# Shaping a nanobody against the quinol monooxygenase YgiN

The starting design is a 125-residue nanobody that sits across a helical patch and a neighbouring strand of its target, the quinol monooxygenase YgiN from Bacillales. All structures and outcomes here are computed predictions, untested by experiment.

Target sequence: MLTIIAKMIAKEGKEEETFQVLKKLIKPTQEEDGNILYNLHRQPDNPKAFFFYEVWASEEAFQAHTQSEHILRYREKMSDLLDEREVYPLSKID

Starting nanobody: EVQLVESGGGLVEAGGSLRLSCVASGLTSSIKAYAWFRQVPGQEREFVSHIDTLGGWTYYADSVKGRFTISRDNAKNAMYLQMNELKPDDTAVYYCAAATTYRLRRGAQGLYAFWGQGTQVTVSS

Here is the predicted structure of the unmutated complex.
């Protein structure tokens, strides 16, 4: 199993548009084969900061996700919306 | 140790296209992302584009969005920049860079540990 934490920092003034774009990823991603968990989080005190917490059955499932239509559409918008993105591929210890 | 070699620069008329290539060698398994930067003499390097090796996530400077496309070929340890609708303001030395983290921040050249020697792009009016 593969755990992903993805941090996104929206550009100043793009917070609401970023939220709406990221929100549209949730349901299609949860319907993908091999998605175990896909949750969007927002920091209460930082409206620019968004986090996805993701669990995938395999690296192959995650790679298929990165080529999905909903992700490719989001990728097209990413440079307009974000100042920063950081990804943490993780292995669960327990 | 990673070495990066750029190619594909040259002279082109405004409105034209060029494709830059960057080939990595050495300890290429450590590379988590590639980027292009550009520099006009007497100015600081300017971020152009970024692509990671995990999911192919891309990021572009506002000045090149819609005109430039970054891509990669993992089998060749190569990264490319397709530059369309070139303008005289795109004239610069273009540098390939590589990072060992999946972090992306616009303008943060300190995130990139390895740099190529650059390739000249000249756009005539």
């Amino acid at each position: 199993m593969l755990t992903i934490i993805a941090k996104m920092i929206a550009k100043e003034g793009k917070e609401e548009e970023t939220f709406q774009v990221l929100k549209k990823l949730i349901k299609p991603t949860q319907e993908e084969d091999g998605n175990i968990l896909y949750n969007l989080h927002r920091q209460p005190d930082n409206p620019k900061a968004f986090f996805f917490y993701e669990v995938w059955a395999s690296e192959e499932a995650f790679q298929a996700h990165t080529q999905s239509e909903h992700i490719l559409r989001y990728r097209e918008k990413m440079s307009d919306l974000l100042d920063e993105r950081e990804v943490y591929p993780l292995s669960k210890i327990d | 140790e990673v070495q990066l070699v750029e190619s594909g620069g040259g002279l082109v008329e405004a409105g034209g296209s060029l494709r830059l290539s960057c080939v990595a060698s050495g300890l290429t398994s450590s590379i988590k992302a590639y980027a292009w930067f550009r520099q006009v003499p007497g100015q600081e390097r300017e971020f152009v584009s970024h692509i990671d090796t995990l999911g192919g996530w891309t990021y572009y400077a506002d000045s090149v969005k819609g005109r430039f496309t970054i891509s990669r070929d993992n089998a060749k340890n190569a990264m490319y920049l397709q530059m369309n609708e070139l303008k005289p303001d795109d004239t610069a030395v273009y540098y390939c860079a590589a990072a060992t983290t999946y972090r992306l921040r616009r303008g943060a050249q300190g995130l990139y540990a390895f740099w190529g020697q650059g390739t000249q792009v000249t756009v005539s009016s």

Numbering runs sequentially along each chain, without an antibody numbering scheme. Residues belong to the nanobody unless identified as the target's.

The CDR2 loop covers the helical patch. Leu54 rests on target Phe62 and Val87, Trp57 lies against target Ile71, Tyr74, Met78 and Arg85, and Asp52 forms a salt bridge with that same arginine. CDR3 follows the strand, where the backbones of Leu104 and Arg106 hydrogen-bond to those of target Arg85 and Asp83.

## Asp52Trp and Gly55Gln

Do Asp52Trp and Gly55Gln improve binding, or are they a liability? They are predicted to be a severe liability. In the starting CDR2, Asp52 pairs with target Arg85 and the Gly55 backbone bonds to target Arg75. The variant cannot be placed reliably on the target. Lost charge pairing and added bulk are both plausible causes, and the starting design remains the current lead.

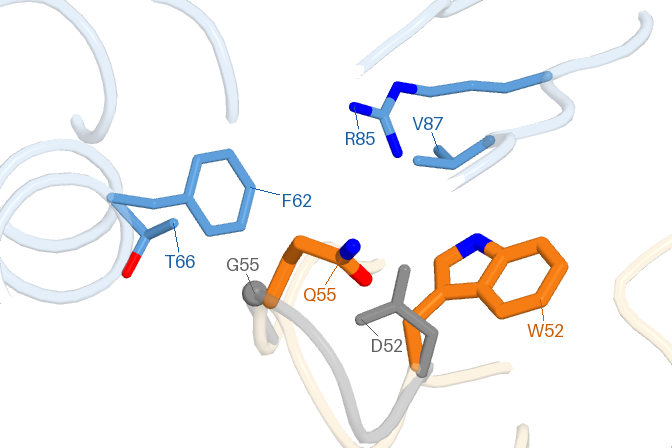
Asp52Trp and Gly55Gln are laid onto the earlier pose near target Phe62, Thr66, Arg85 and Val87, with old side chains gray, new ones orange and target residues blue. Each close-up shows one of several predicted models, with close polar atoms joined by dashes; only those that persist from model to model count as bonds in the text.

## Gly55Ser

Is Gly55Ser something I'd regret ordering? Not really; predicted binding is about the same. Serine keeps the backbone hydrogen bond to target Arg75 and also touches target Thr66. There seems to be room for a small side chain, but the swap is not kept.

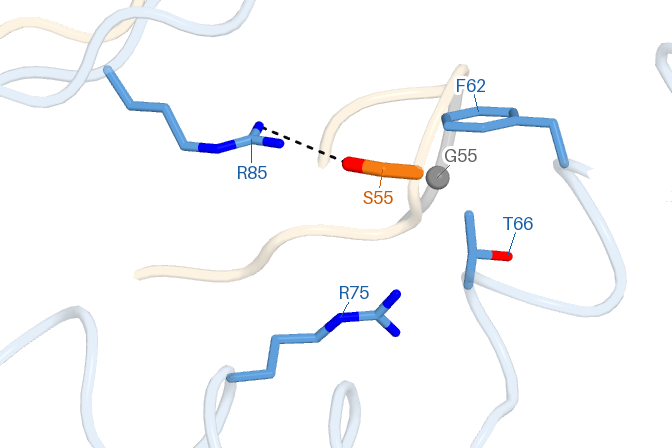
Gly55Ser is shown with target Phe62, Thr66, Arg75 and Arg85.

## Ala99Gly, Arg103Lys, Leu104Thr and Arg106Asp

Which way does affinity move with Ala99Gly, Arg103Lys, Leu104Thr and Arg106Asp? Upward, in the prediction, and this CDR3 variant becomes the current lead.

Arg106 sits near the like charge of target Lys11, whereas Asp106 forms a salt bridge with it and retains the backbone bond to target Asp83. Thr104 adds a hydrogen bond to the backbone of target Arg85, and Lys103 preserves the salt bridge with target Glu84. Position 99 has no lasting contact either way, and Leu54 loses its backbone bond to target Gln63. Turning repulsion into attraction may help, but no swap can be credited alone.

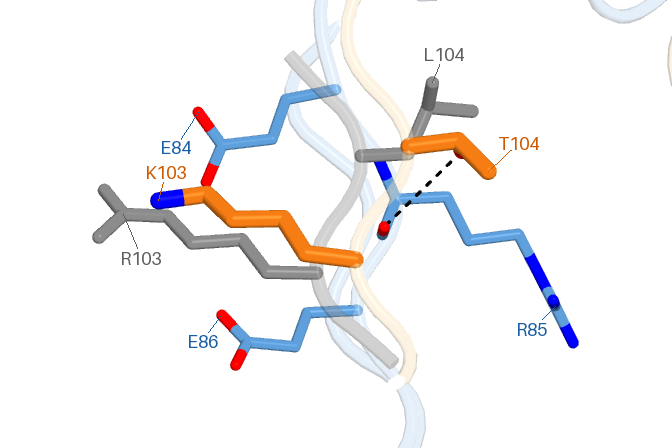
Arg103Lys and Leu104Thr are shown beside target Glu84, Arg85 and Glu86.

## Gly55Ser with the altered CDR3

Does Gly55Ser now improve binding, or is it a liability? Neither; it is predicted to be about neutral. The backbone at position 55 bonds to target Thr66 with either residue. Serine adds packing against target Phe62 and Thr66, and Leu54 regains its bond to target Gln63. The extra contacts bring no clear benefit, so glycine stays.

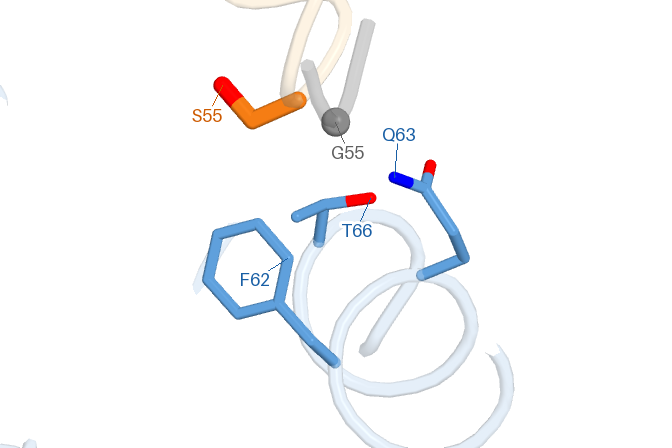
Gly55Ser is shown with target Phe62, Gln63 and Thr66.

## Gly56Asn, Trp57Leu, Thr58Lys and Thr104Val

Would I regret ordering Gly56Asn, Trp57Leu, Thr58Lys and Thr104Val together? Probably; predicted binding gets far worse, and the set is dropped.

In the current lead, Gly56 grazes the target, Trp57 spreads across the helical patch, Thr58 hydrogen-bonds to target Arg75 and Thr104 to target Arg85. With no dependable pose for the variant, the causes are guesses: leucine covers less surface than tryptophan, and lysine brings positive charge toward an arginine.

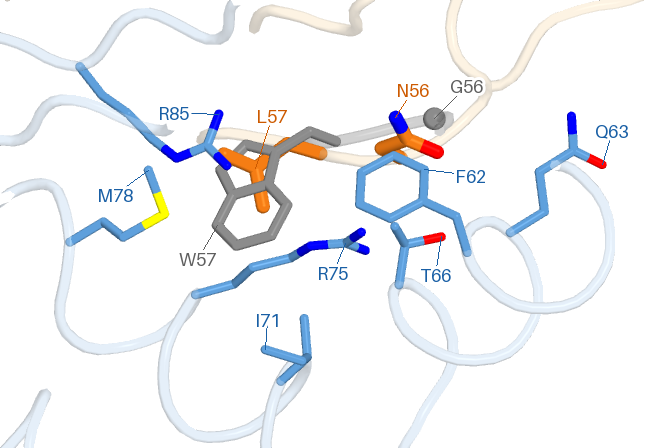
Trp57Leu and Gly56Asn are shown with target residues including Thr66, Ile71, Arg75 and Met78.

## Leu54Met, Gly55Leu, Tyr59Leu and Tyr102Glu

Where does affinity go with Leu54Met, Gly55Leu, Tyr59Leu and Tyr102Glu? Sharply downward, as modelled, so the current lead stands.

Before the swaps, Leu54 contacts target Phe62 and Pro89, Gly55 bonds to target Thr66, Tyr59 meets target Met78, and Tyr102 lies on target Val87 and Pro89. Afterward, no convincing arrangement emerges. A charged glutamate may suit that valine and proline poorly, though the CDR2 swaps could matter as much.

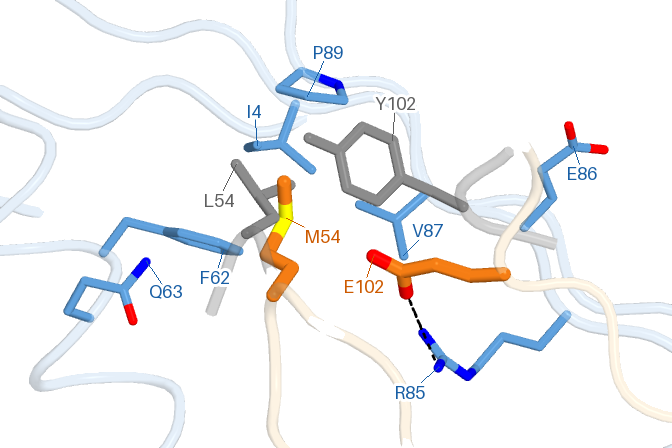
Leu54Met and Tyr102Glu are shown with target residues including Phe62, Val87 and Pro89.

## Gln109Glu

Does Gln109Glu help binding or hurt it? Neither; the prediction hardly changes. This CDR3 position makes no stable contact with the target as glutamine or glutamate, which probably explains why the added charge matters little. Gln109 stays.

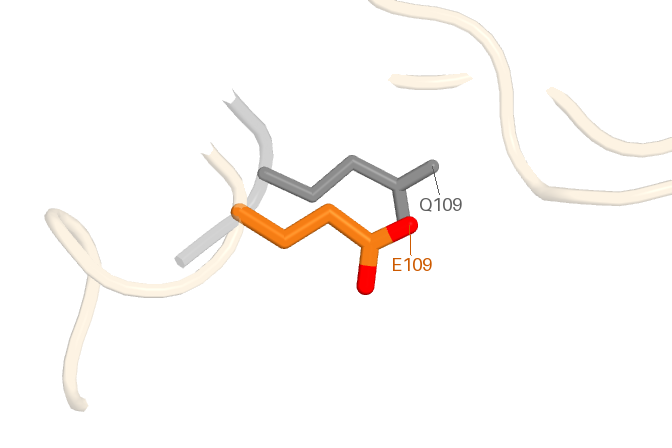
Gln109Glu is shown with no target residue near enough to draw.

## Gly55Ala and Tyr59Gly

Are Gly55Ala and Tyr59Gly swaps I'd regret ordering? Not really; computed binding is much the same, and neither is kept.

The backbone bond from position 55 moves from target Thr66 to Arg75, and position 59 loses touch with target Met78. Leu54 gains contacts with target Gln63 and Val87, while the losses include the salt bridge from Asp106 to target Lys11. Gains may offset losses, but the Tyr59 ring appears dispensable in this setting.

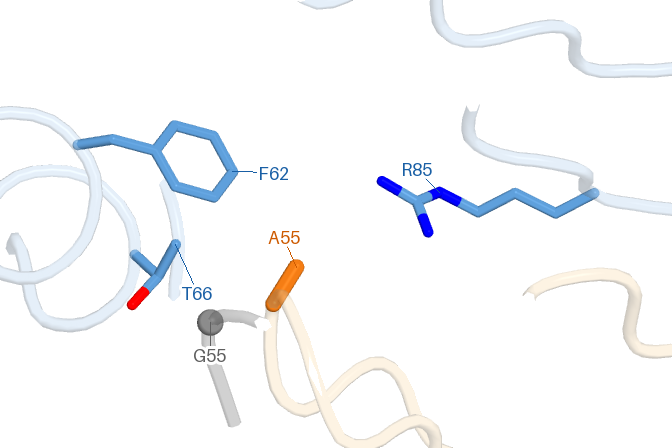
Gly55Ala is shown near target Phe62, Thr66 and Arg85.

## Thr58Glu, Tyr102Glu, Lys103His and Thr104Asn

Which direction does affinity take with Thr58Glu, Tyr102Glu, Lys103His and Thr104Asn? It is predicted to fall steeply, and the current lead is unchanged.

Thr58 bonds to target Arg75 in the current lead, while residues 102 to 104 run along the target's strand. The variant has no trustworthy pose. Removing the Tyr102 ring and offering target Glu84 a mostly uncharged histidine could both weaken the hold on that strand.

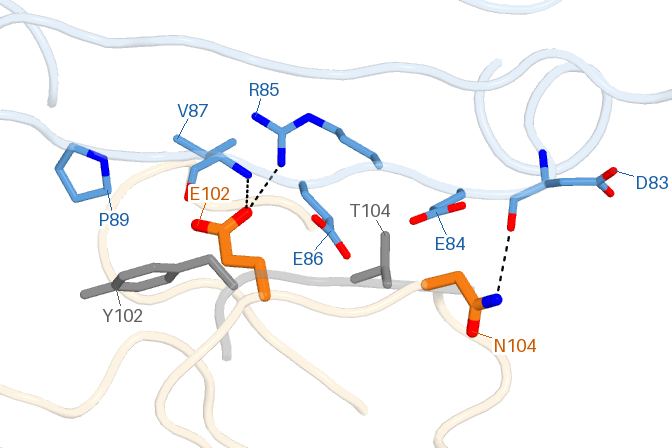
Tyr102Glu and Thr104Asn are shown along target Asp83 to Val87 and Pro89.

## Thr104Phe

Does Thr104Phe improve binding, or is it a liability? It improves predicted binding, and Phe104 joins the current lead.

Phenylalanine keeps the backbone pairing with target Arg85 but gives up threonine's side-chain hydrogen bond. Elsewhere, Leu54 recovers its bond to target Gln63. The gain belongs to this single swap, although the contacts do not clearly explain it. One possibility is that the ring steadies the loop in a shape that fits the strand.

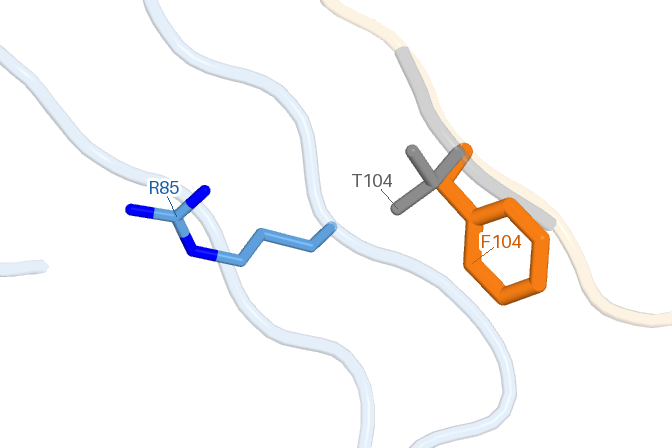
Thr104Phe is shown beside target Arg85.

## Arg105Leu

Would I regret ordering Arg105Leu? Probably; modelled binding gets worse, so Arg105 stays. Both side chains lie against target Glu84, and the contacts reveal no obvious loss. Arginine's positive charge may simply suit this acidic stretch better than a hydrocarbon does.

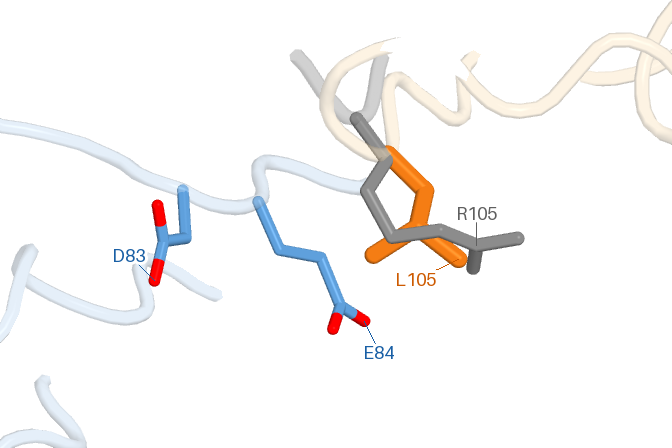
Arg105Leu is shown beside target Asp83 and Glu84.

## Trp57Lys, Tyr59Thr, Tyr102Arg and Lys103Val

Which way do Trp57Lys, Tyr59Thr, Tyr102Arg and Lys103Val move affinity? Far downward, by prediction, and none is carried forward.

The set removes rings that rest on the helical patch and on target Arg85, Val87 and Pro89, along with the charge that pairs with target Glu84. No reliable complex is found. Losing so much packing and a salt bridge together is a likely cause, but the shares cannot be separated.

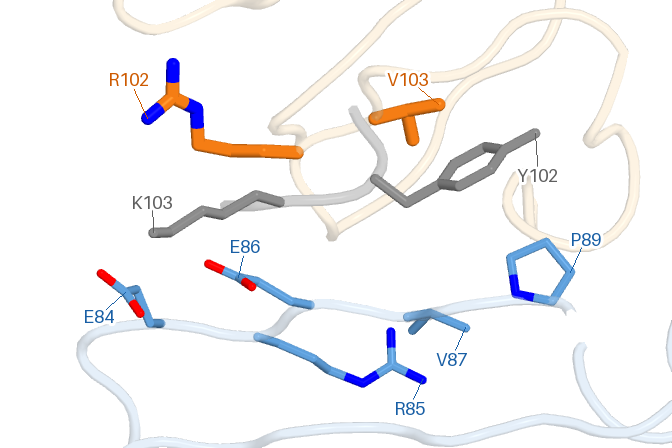
Tyr102Arg and Lys103Val are shown along target Glu84 to Val87 and Pro89.

## Tyr59Lys

Is Tyr59Lys an asset for binding or a liability? Neither; it is computed to be roughly neutral. Tyrosine leans on target Arg85, whereas lysine touches target Ser79 and bonds to its backbone. Lysine also approaches the like charge of target Lys11, and Trp57 loses contact with target Tyr74. These effects may cancel, and the swap is not adopted.

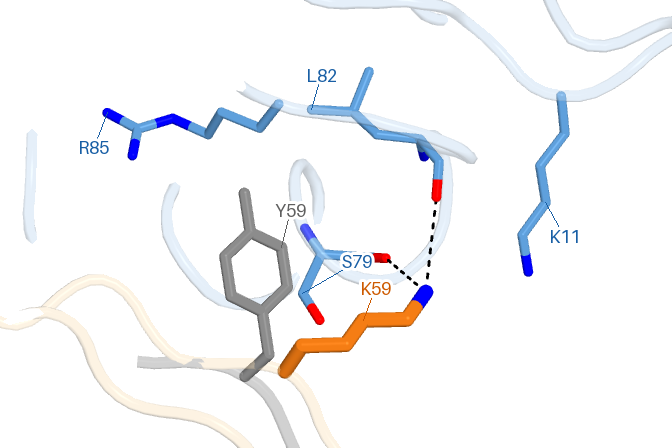
Tyr59Lys is shown with target Lys11, Ser79, Leu82 and Arg85.

## Lys103Arg, Phe104Ser, Arg105Leu and Gln109Glu

Is the combination of Lys103Arg, Phe104Ser, Arg105Leu and Gln109Glu one I'd regret ordering? Probably; binding is expected to weaken, and the current lead holds.

Arg103 keeps the salt bridge to target Glu84, Ser104 keeps the backbone pairing, and Glu109 makes no lasting contact. Leu105 reaches target Met78, Leu82, Glu84 and Arg85, but Gly56 loses its bond to target Arg75 and framework Lys65 its salt bridge to target Asp80. Arg105Leu is unfavorable alone and may contribute here, as may the loss of the Phe104 ring.

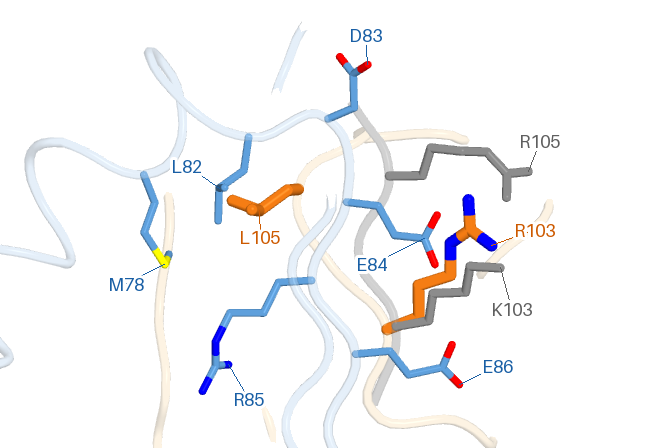
Lys103Arg and Arg105Leu are shown with target Met78 and Leu82 to Glu86.

## Gly55Ser and Tyr59Phe

Where does affinity move with Gly55Ser and Tyr59Phe? Upward, as predicted, and both swaps enter the current lead.

Gly55 only brushes the target, while Ser55 hydrogen-bonds to target Arg85. Phe59 keeps tyrosine's contact with that arginine and extends to target Ser79 and Leu82, perhaps because a ring without a hydroxyl settles more easily beside leucine. Gly55Ser is neutral in earlier designs, but its bond to target Arg85 is new here, so either swap or both could be responsible.

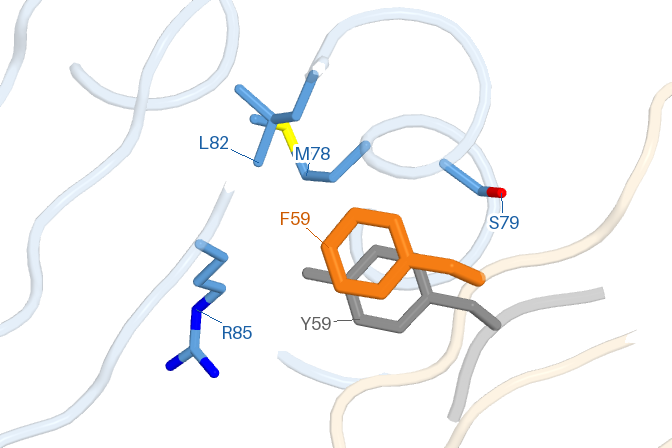
Tyr59Phe is shown with target Met78, Ser79, Leu82 and Arg85.

## Phe104Thr and Arg105Leu

Do Phe104Thr and Arg105Leu improve binding, or are they a liability? They are a major liability in the prediction and are not kept.

Thr104 retains the backbone pairing but lacks phenylalanine's contact with target Asp83. Where Arg105 skims the strand, Leu105 presses against target Met78, Leu82, Glu84 and Arg85. The nanobody shifts, breaking the links from Asp52 and Ser55 to target Arg85 and from Gly56 to target Arg75. New packing in CDR3 may come at the expense of CDR2.

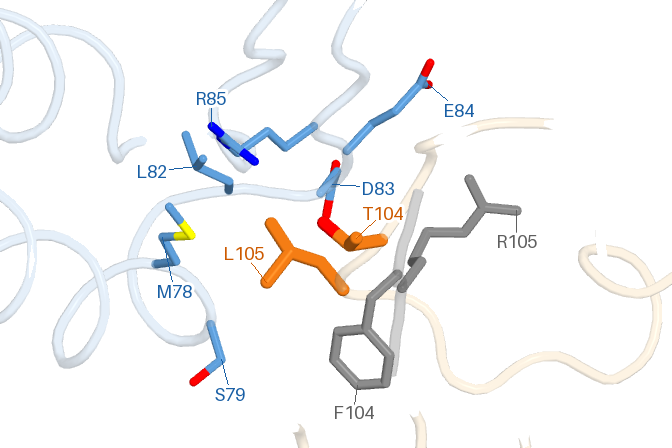
Arg105Leu and Phe104Thr are shown near target Met78, Ser79 and Leu82 to Arg85, with the old binder laid onto the new pose.

## Phe59Tyr, Lys103Arg, Phe104Thr and Leu111Pro

Would I regret ordering Phe59Tyr, Lys103Arg, Phe104Thr and Leu111Pro? Probably; predicted binding is worse, and the current lead stays.

Tyr59 trades phenylalanine's packing for a glancing contact with target Met78. Arg103 forms a salt bridge only with target Glu84, where lysine also pairs with target Glu86. Thr104 loses contact with target Asp83, and position 111 has no steady partner before or after. The pose again shifts and Asp52 parts from target Arg85, though no single swap can be blamed.

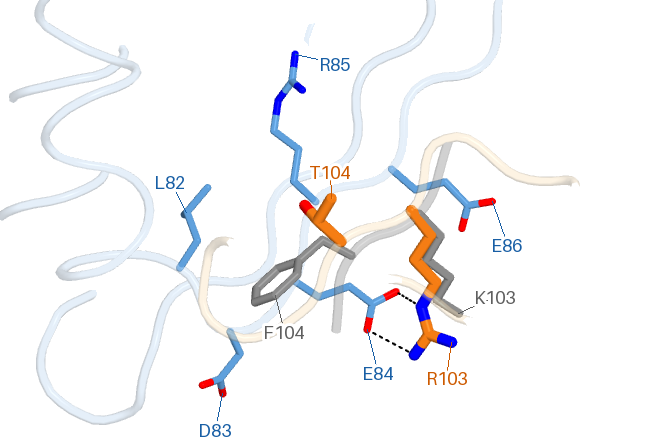
Lys103Arg and Phe104Thr are shown along target Leu82 to Glu86.

## Thr100Glu and Phe104Thr

Which direction does affinity move with Thr100Glu and Phe104Thr? Steeply downward, as computed, so both are set aside.

Position 100 has no stable contact in either form. Thr104 gives up the packing on target Asp83, and Phe59 comes away from target Leu82 and Arg85, although Asp106 regains its salt bridge with target Lys11. This fits the earlier preference for Phe104, but an indirect effect of Glu100 cannot be excluded.

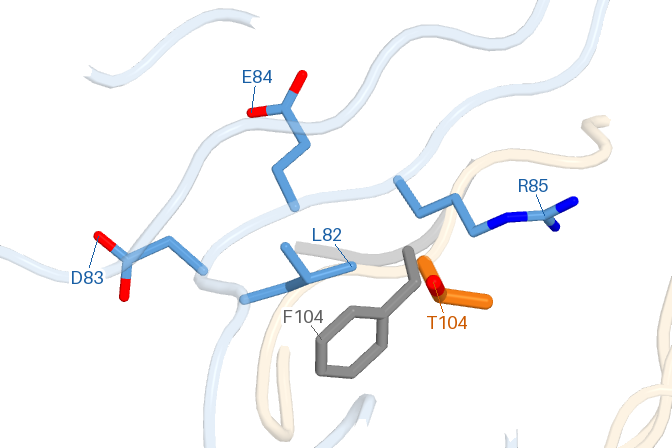
Phe104Thr is shown beside target Leu82, Asp83, Glu84 and Arg85.

## Asp52Leu, Ser55Val, Gly56Arg and Phe59Tyr

Do Asp52Leu, Ser55Val, Gly56Arg and Phe59Tyr help binding or hurt it? They are predicted to hurt it badly and are not adopted.

In the current lead, Asp52, Ser55 and Phe59 all engage target Arg85, and Gly56 bonds to target Arg75. The variant finds no credible placement. Stripping polar partners from one target arginine while adding positive charge near the other is a plausible cause.

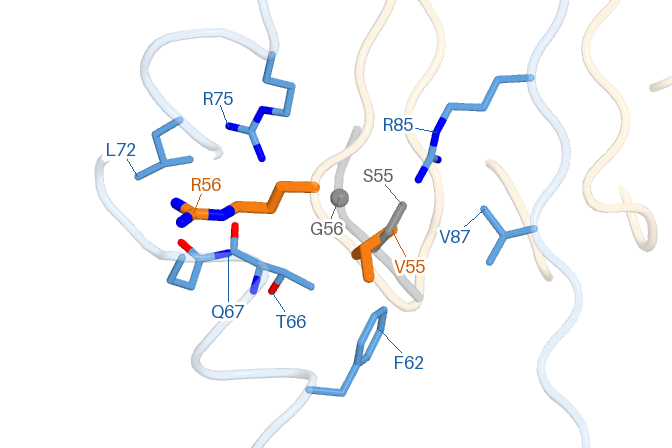
Ser55Val and Gly56Arg are laid onto the earlier pose near target residues including Phe62, Thr66, Arg75 and Arg85.

## The resulting design

The best design overall comes from the trial pairing Gly55Ser with Tyr59Phe. Relative to the start, it carries Gly55Ser, Tyr59Phe, Ala99Gly, Arg103Lys, Leu104Phe and Arg106Asp. Its predicted binding is far better, and its interface is modelled with confidence.

Final nanobody: EVQLVESGGGLVEAGGSLRLSCVASGLTSSIKAYAWFRQVPGQEREFVSHIDTLSGWTFYADSVKGRFTISRDNAKNAMYLQMNELKPDDTAVYYCAAGTTYKFRDGAQGLYAFWGQGTQVTVSS

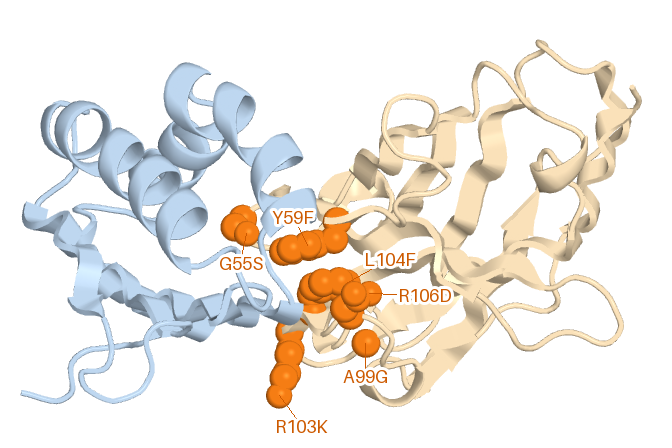
The whole final complex is shown with the target pale blue, the binder pale orange and side chains that differ from the start as orange spheres.

## What this target wants from a binder

The predictions favor a CDR3 that pairs its backbone with target Asp83, Arg85 and Val87 through binder positions 106, 104 and 102. Single swaps support phenylalanine over threonine at 104 and arginine over leucine at 105. Grouped swaps suggest an aromatic ring at 102 for target Val87 and Pro89, and a positive charge at 103 for target Glu84 and Glu86. The case for Asp106 is less certain, since its salt bridge to target Lys11 is absent from the final design.

In CDR2, the predictions favor surrounding target Arg85 with an acid at 52, a small residue such as serine at 55, tryptophan at 57 and phenylalanine at the fairly tolerant position 59. Leu54 covers a hydrophobic patch around target Phe62, and Gly56 offers its backbone to target Arg75.

The combinations to avoid are those that remove Asp52, Trp57 or Tyr102, all of which lack a reliable pose, although none of these residues is tested alone. Extra hydrophobic contact is no guarantee of progress either: every variant carrying Leu105 is predicted to bind less well, even when the leucine touches more of the target.